We start with a 67-residue minibinder that lays two helices against its target, a DinB family protein from Paenibacillaceae. Every structure and binding outcome here is computed rather than measured.

The target: MSEVKTIIDTFRSITTWSNQFNTLDDTAWFKPIEEGKASTAEIISHLMNWDQYLITYGIPAVQRGEGIVFPDFDPYNAIAYSYAKSGVSKSQLLVEFNATRLELCELLHEMGEETLRKPITANGDELCPHTGTPFSILSIIQDFIHHDTHHKNQIEEVLQTIVVHNSPV

The starting design: SKENIDALKALIKFTEALIPRIERRIEKIKASDEEDKEEQIKLAREAIEDLKEILAIAKALLEEELQ

The predicted pose of the binder on its target:
Amino acid sequence: MSEVKTIIDTFRSITTWSNQFNTLDDTAWFKPIEEGKASTAEIISHLMNWDQYLITYGIPAVQRGEGIVFPDFDPYNAIAYSYAKSGVSKSQLLVEFNATRLELCELLHEMGEETLRKPITANGDELCPHTGTPFSILSIIQDFIHHDTHHKNQIEEVLQTIVVHNSPV
Amino acid sequence: SKENIDALKALIKFTEALIPRIERRIEKIKASDEEDKEEQIKLAREAIEDLKEILAIAKALLEEELQ
Repeated sequence: MSEVKTIIDTFRSITTWSNQFNTLDDTAWFKPIEEGKASTAEIISHLMNWDQYLITYGIPAVQRGEGIVFPDFDPYNAIAYSYAKSGVSKSQLLVEFNATRLELCELLHEMGEETLRKPITANGDELCPHTGTPFSILSIIQDFIHHDTHHKNQIEEVLQTIVVHNSPV
Repeated sequence: SKENIDALKALIKFTEALIPRIERRIEKIKASDEEDKEEQIKLAREAIEDLKEILAIAKALLEEELQ
């Protein structure tokens, strides 16, 4: 249980990291991480939508004895980007994201280690092509953690450039 | 394939659920005295139009898969 607990705690920890955005101004919140890429707002929104996908469709399918089927990433992420630009406030989006991540973490905790480690299919595939090991809910959450880390680095990099430009020197 | 059909159905269902959430926010904004409510409503309506476009494409692709 300690490894599963560590993974869930790590997955939850992004909700603490995201607290920094409560004081971020709207210009920085909507600034693309790179030309032609998502903003911090859009990134947070799409992380929330993938968590919601697991809560609403992914985990219930596994509980019925099925695998997880993920929609195509581009059209699914476009939904989240549209929501981020819909006039929803930063504070409301952060509340929604944090609540969604915490709900997913509670669900994962309640499912228990045996269920989390049980082999499942992902888009019909039994084995992750990069590791050669079976997919499980736990391995998908570890992939989500890697995805979180990737976006955290992108966001921190763009915010570092804003801080440097705005510092009194 | 069954996986493709299931993925399109999930995309459609998620998109269909989001549109009324944004519509409910528009109604709350209309009832408010917020200074910038016209801009908030405009952004929300633009998001709904984007979502309707995503939804229409997904439904057309699902129809093709079922034929």

On the binder's first helix, Phe14 nestles among the target's Asn49, Gln52, Tyr57, Tyr76 and Ile79, while Arg21 forms a salt bridge with target Glu96. The second helix covers target Ala78 and Ile79 and the loop at Ser86 and Gly87. All changes are to binder residues, and each design builds on the best so far, the incumbent.

## Design 1

We put tryptophan in place of Phe14, in that largely aromatic pocket, and lysine in place of Arg24, which has no steady partner. The predicted interface is far worse than the incumbent's. Trp14 keeps target Gln52 and Tyr76 and gains Thr56, but loses Asn49, Tyr57 and Ile79. The larger ring probably fits poorly, though it is not tested alone.

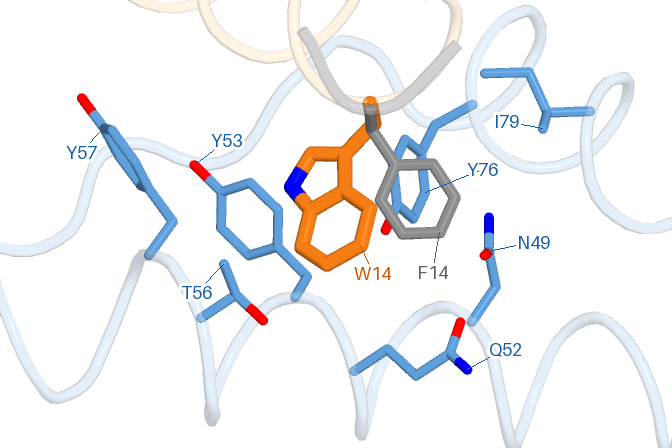
Tryptophan (orange) in place of Phe14 (gray), among target residues (blue) including Gln52, Tyr57 and Tyr76. Dashes in these pictures mark polar contacts in a single prediction; the text follows the consensus of the predictions, so the two can differ.

## Design 2

Next comes glycine in place of Ala7, which grazes target Val69, Phe70 and Pro71. It would seem that this leaves predicted affinity far higher, so we keep it. Gly7 only brushes Val69 and Pro71. The contacts don't explain the gain; perhaps losing the methyl group lets the helix settle beside this loop.

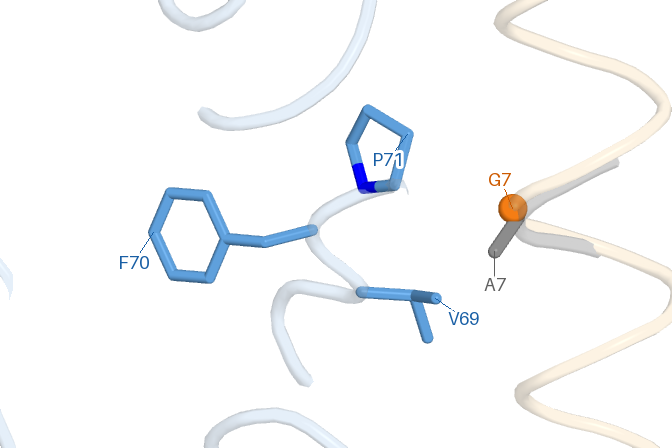
Glycine in place of Ala7, beside target Val69, Phe70 and Pro71.

## Design 3

Now take tryptophan in place of the pocket residue Phe14, tyrosine in place of Ala17, which has no lasting contact, and leucine in place of Ile54, which rests on target Ala78 and Ile79. In silico, affinity falls sharply. The binder cannot be placed reliably, so we can only suspect crowding in the pocket.

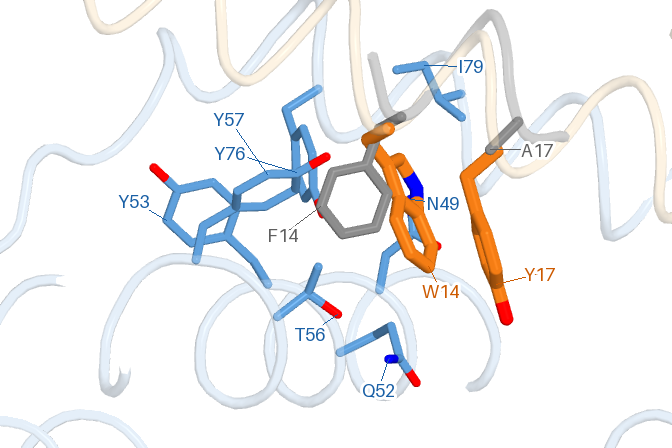
Tryptophan in place of Phe14 and tyrosine in place of Ala17, with target Gln52, Tyr57 and Tyr76.

## Design 4

Here tryptophan in place of Phe14, in the pocket, comes with asparagine in place of Arg21, the partner of target Glu96. The modelled interface is much poorer, and no trustworthy pose emerges. Asparagine cannot form a salt bridge, so either change could be responsible.

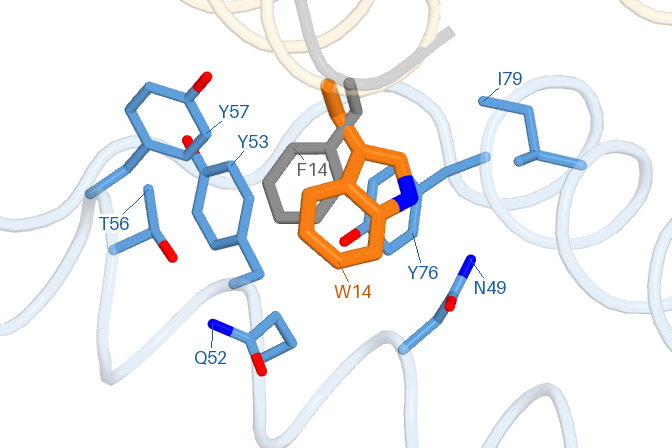
Tryptophan in place of Phe14, with target Tyr53, Tyr57 and Tyr76.

## Design 5

We try leucine in place of Arg25, which hydrogen-bonds to target Ser86, glutamate in place of Leu43, against target Gly87, and phenylalanine in place of Leu51, against target Ile79 and Ser82. These appear to leave predicted affinity far lower. With the pose uncertain, contacts cannot tell us why.

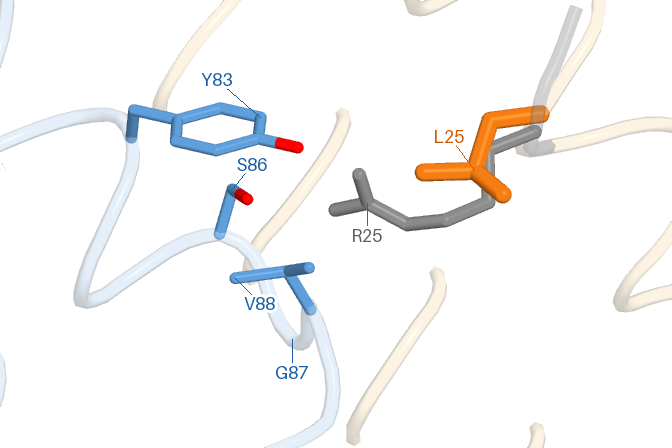
Leucine in place of Arg25, overlaid on the earlier pose near target Ser86 and Val88.

## Design 6

Three residues touching target Ile79 change together: tyrosine in place of Leu11, phenylalanine in place of Leu51 and threonine in place of Ile54. Computed affinity declines steeply, and the binder finds no convincing position. Two bulky rings and a smaller, polar residue may spoil a close aliphatic fit.

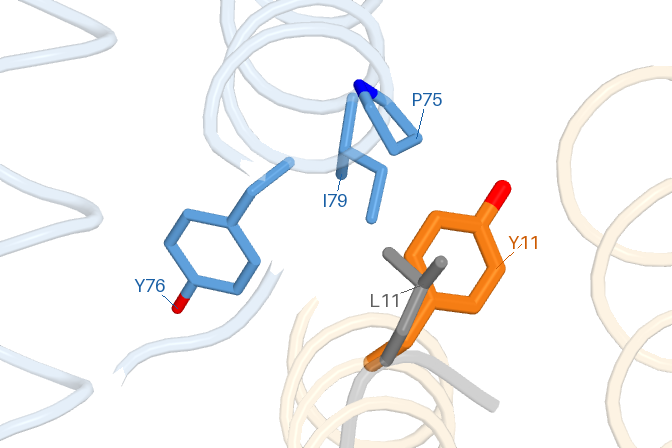
Tyrosine in place of Leu11, with target Pro75, Tyr76 and Ile79.

## Design 7

Consider asparagine in place of Phe14, whose ring currently meets target Gln52, Tyr53, Thr56, Tyr57 and Tyr76. The interface is predicted to be far worse. Asn14 holds no steady contact, and the binder sits differently. This lone change suggests that hydrophobic filling of the pocket anchors the pose.

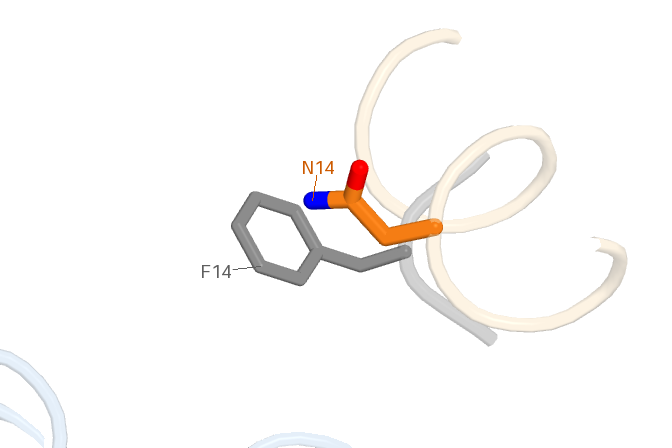
Asparagine in place of Phe14, with the old binder overlaid on the new pose.

## Design 8

We put isoleucine in place of Leu11, which touches target Pro75, Tyr76 and Ile79, and aspartate in place of Lys13, which leans on target Tyr57. The pair seems to leave modelled affinity higher, and both carry forward. Ile11 now meets target Pro71 and Pro75, while Asp13 adds a hydrogen bond to Tyr57. A carboxylate suits a tyrosine hydroxyl, and a branched hydrocarbon suits proline rings, so either may help.

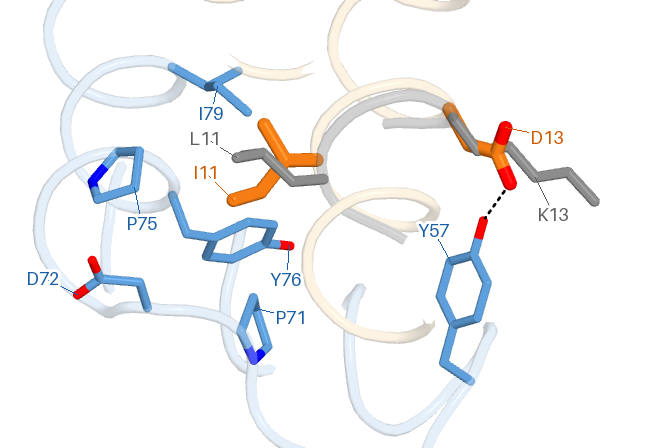
Isoleucine in place of Leu11 and aspartate in place of Lys13, with target Tyr57, Pro71 and Pro75.

## Design 9

Next is methionine in place of both Glu3, which touches target Val69 and Asn123, and Arg21, which pairs with target Glu96. In silico, affinity drops far below the incumbent's. Met3 keeps the same neighbours, whereas Met21 moves onto target Tyr83. That makes the lost salt bridge the likelier cause.

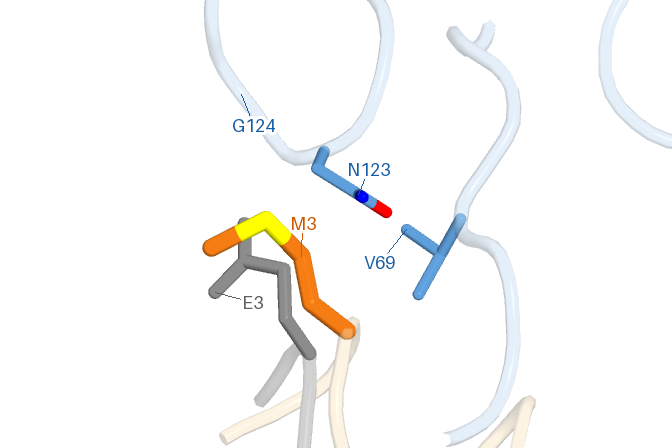
Methionine in place of Glu3, near target Val69 and Asn123.

## Design 10

Now we have glutamate in place of Asp6, against target Val69, and glutamine in place of Arg25, which bonds to target Ser86 and touches Val88. The predicted interface is about equal, so the incumbent stays. Glu6 keeps its contact, while Gln25 merely skims the loop. The arginine's hydrogen bonds look dispensable.

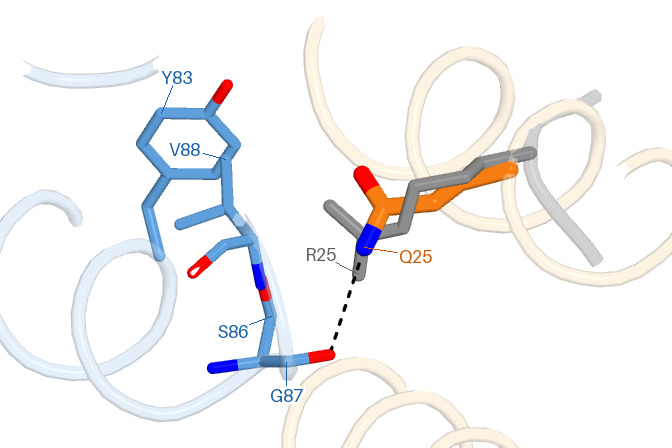
Glutamine in place of Arg25, by target Ser86, Gly87 and Val88.

## Design 11

We combine tryptophan in place of Phe14, in the pocket, arginine in place of Leu18, on target Tyr83, and histidine in place of Arg25, by target Ser86. This leaves expected affinity much lower. The pose shifts: Trp14 lands on target Tyr83, Arg18 pairs with target Glu96, and His25 reaches target Ala99. The new salt bridge apparently cannot make up for leaving the pocket.

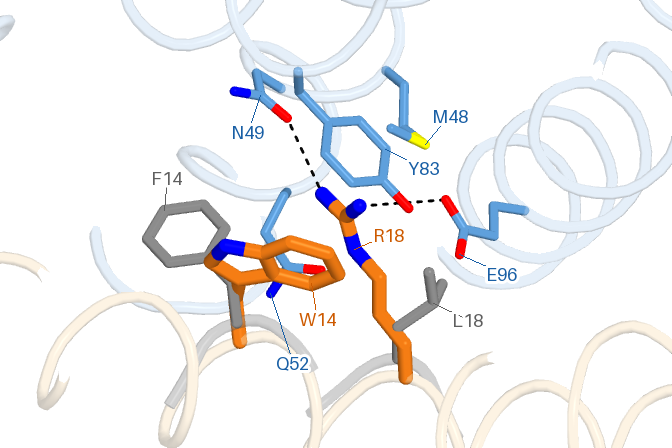
Tryptophan in place of Phe14 and arginine in place of Leu18, near target Tyr83 and Glu96, with the old binder overlaid on the new pose.

## Design 12

We try isoleucine in place of Asp6, on target Val69, tyrosine in place of Ala10, on target Tyr53 and Tyr57, and arginine in place of Gln40, which grazes target Ser86. Computed affinity improves, and all three carry forward. Ile6 offers Val69 a nonpolar partner, Tyr10 spans both tyrosines and Val69, and Arg40 hydrogen-bonds to the backbone of target Gly87. Fuller hydrophobic coverage may help, but we cannot credit any one change.

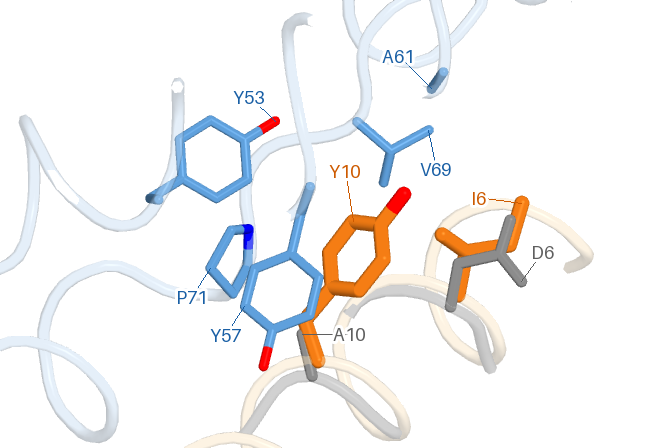
Tyrosine in place of Ala10 and isoleucine in place of Asp6, with target Tyr53, Tyr57 and Val69.

## Design 13

Take methionine in place of Phe14, in the pocket, and leucine in place of Ile22, on target Tyr83. The modelled interface roughly matches the incumbent's, and neither is kept. Met14 touches target Gln52, Tyr57 and Tyr76, while Leu22 meets target Tyr83 and Ser86. A flexible hydrophobic chain can apparently stand in for the ring.

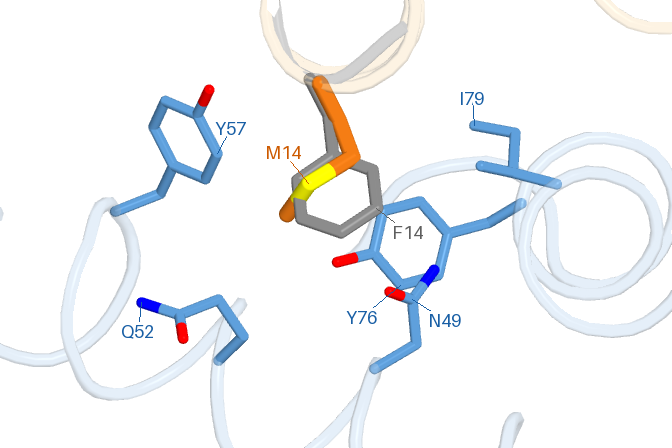
Methionine in place of Phe14, among target Gln52, Tyr57 and Tyr76.

## Design 14

Next come valine in place of Asp13, which bonds to target Tyr57, and glutamine in place of Ile22, on target Tyr83. These would seem to leave predicted affinity far lower. Val13 loses steady contact, Gln22 scarcely reaches Tyr83, and contacts along the first helix rearrange. Valine's poor helix propensity or glutamine's polarity could be the cause.

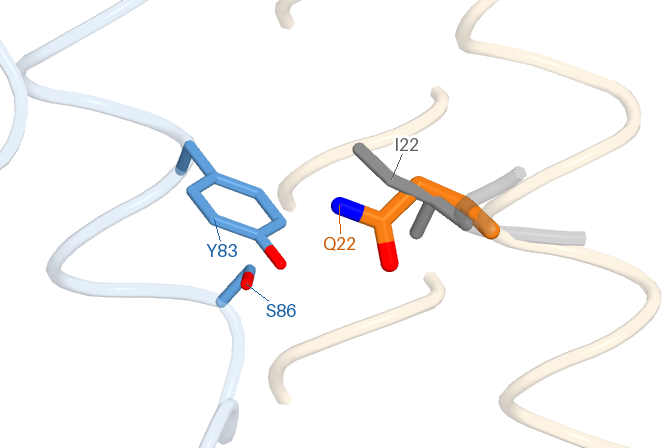
Glutamine in place of Ile22, near target Tyr83 and Ser86.

## Design 15

We put valine in place of Tyr10, across target Tyr53, Tyr57 and Val69, and aspartate in place of Ala44, whose backbone bonds to that of target Ser86. In silico, affinity is on par with the incumbent, which stays. Val10 keeps both tyrosines and meets target Pro71, and Asp44 bonds to the backbone of target Gly87. The new contacts plausibly offset those lost.

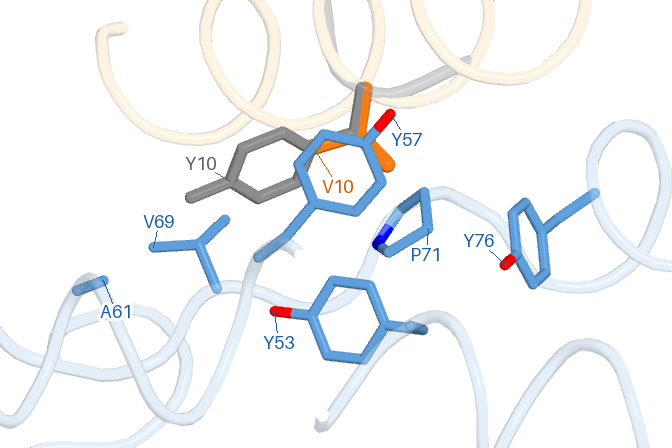
Valine in place of Tyr10, with target Tyr53, Tyr57 and Pro71.

## Design 16

Now consider glutamate in place of Asp13 and tyrosine in place of Arg40, replacing residues that bond to target Tyr57 and Gly87 respectively. The predicted interface is about as good, and we retain the incumbent. Glu13 still leans on Tyr57, while Tyr40 only brushes the loop. Neither hydrogen bond seems essential.

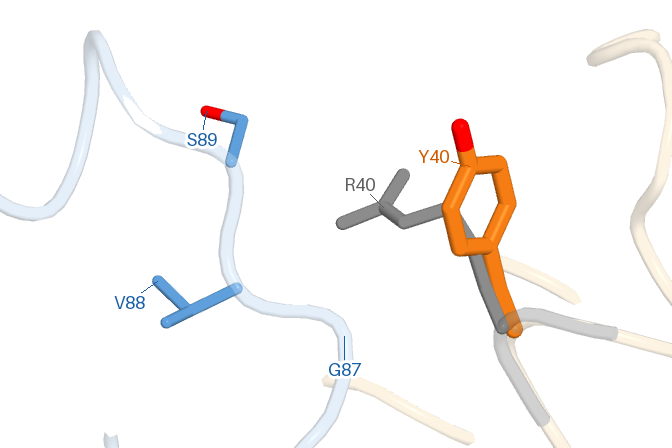
Tyrosine in place of Arg40, by target Gly87, Val88 and Ser89.

## Design 17

We try leucine in place of Tyr10, on target Tyr53, Tyr57 and Val69, and asparagine in place of Arg25, now resting on target Val88. This seems to leave computed affinity about where it was, so neither is adopted. Leu10 meets target Tyr57 and Pro71, and Asn25 hydrogen-bonds to target Tyr83 and Gln92. Both positions appear tolerant.

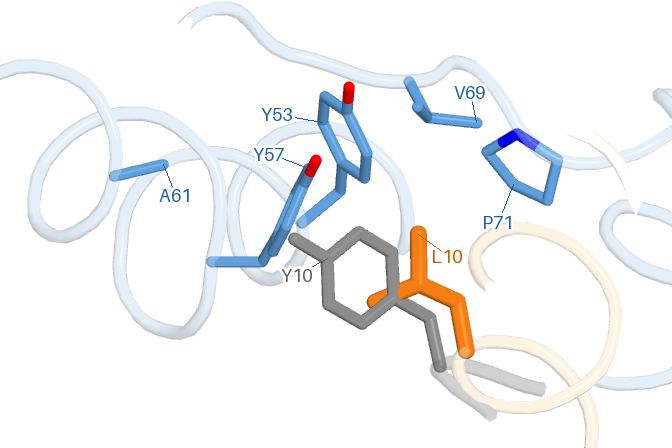
Leucine in place of Tyr10, with target Tyr57, Val69 and Pro71.

## What the predictions favor

The overall best is design 12, with a confidently modelled interface and far better predicted binding than the start. It carries Ile6, Gly7, Tyr10, Ile11, Asp13 and Arg40.

Its sequence: SKENIIGLKYIIDFTEALIPRIERRIEKIKASDEEDKEERIKLAREAIEDLKEILAIAKALLEEELQ

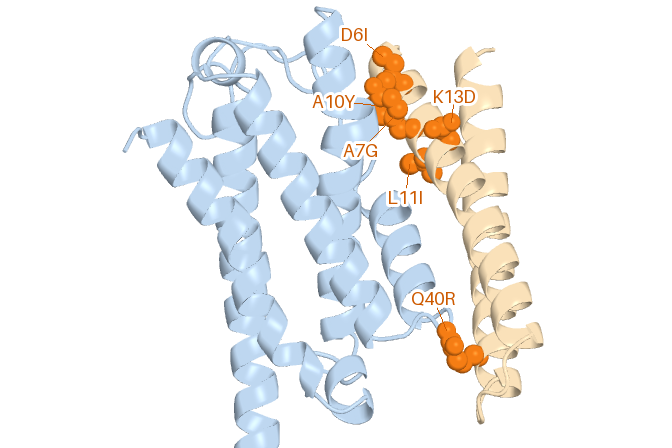
The final complex, with the target pale blue, the binder pale orange and the changed side chains as orange spheres.

The predictions favor a hydrophobic anchor at binder position 14, phenylalanine or methionine, among the target's tyrosines. They favor glycine over alanine at 7, the only gain traced to a single change, and probably arginine at 21 to pair with target Glu96. Around these, nonpolar or aromatic side chains at 6, 10 and 11 cover target Tyr53, Val69 and Pro71. Aliphatic residues at 18 and 22 cover target Tyr83, and those at 51 and 54 cover target Ile79. An acidic residue suits position 13, while 10, 25, 40 and 44 allow some variety.

They argue against asparagine at 14 and, though it always comes with other changes, tryptophan there too. More tentatively, they disfavor giving up Arg21 or putting bulky rings or polar groups at the aliphatic positions facing target Ile79 and Tyr83.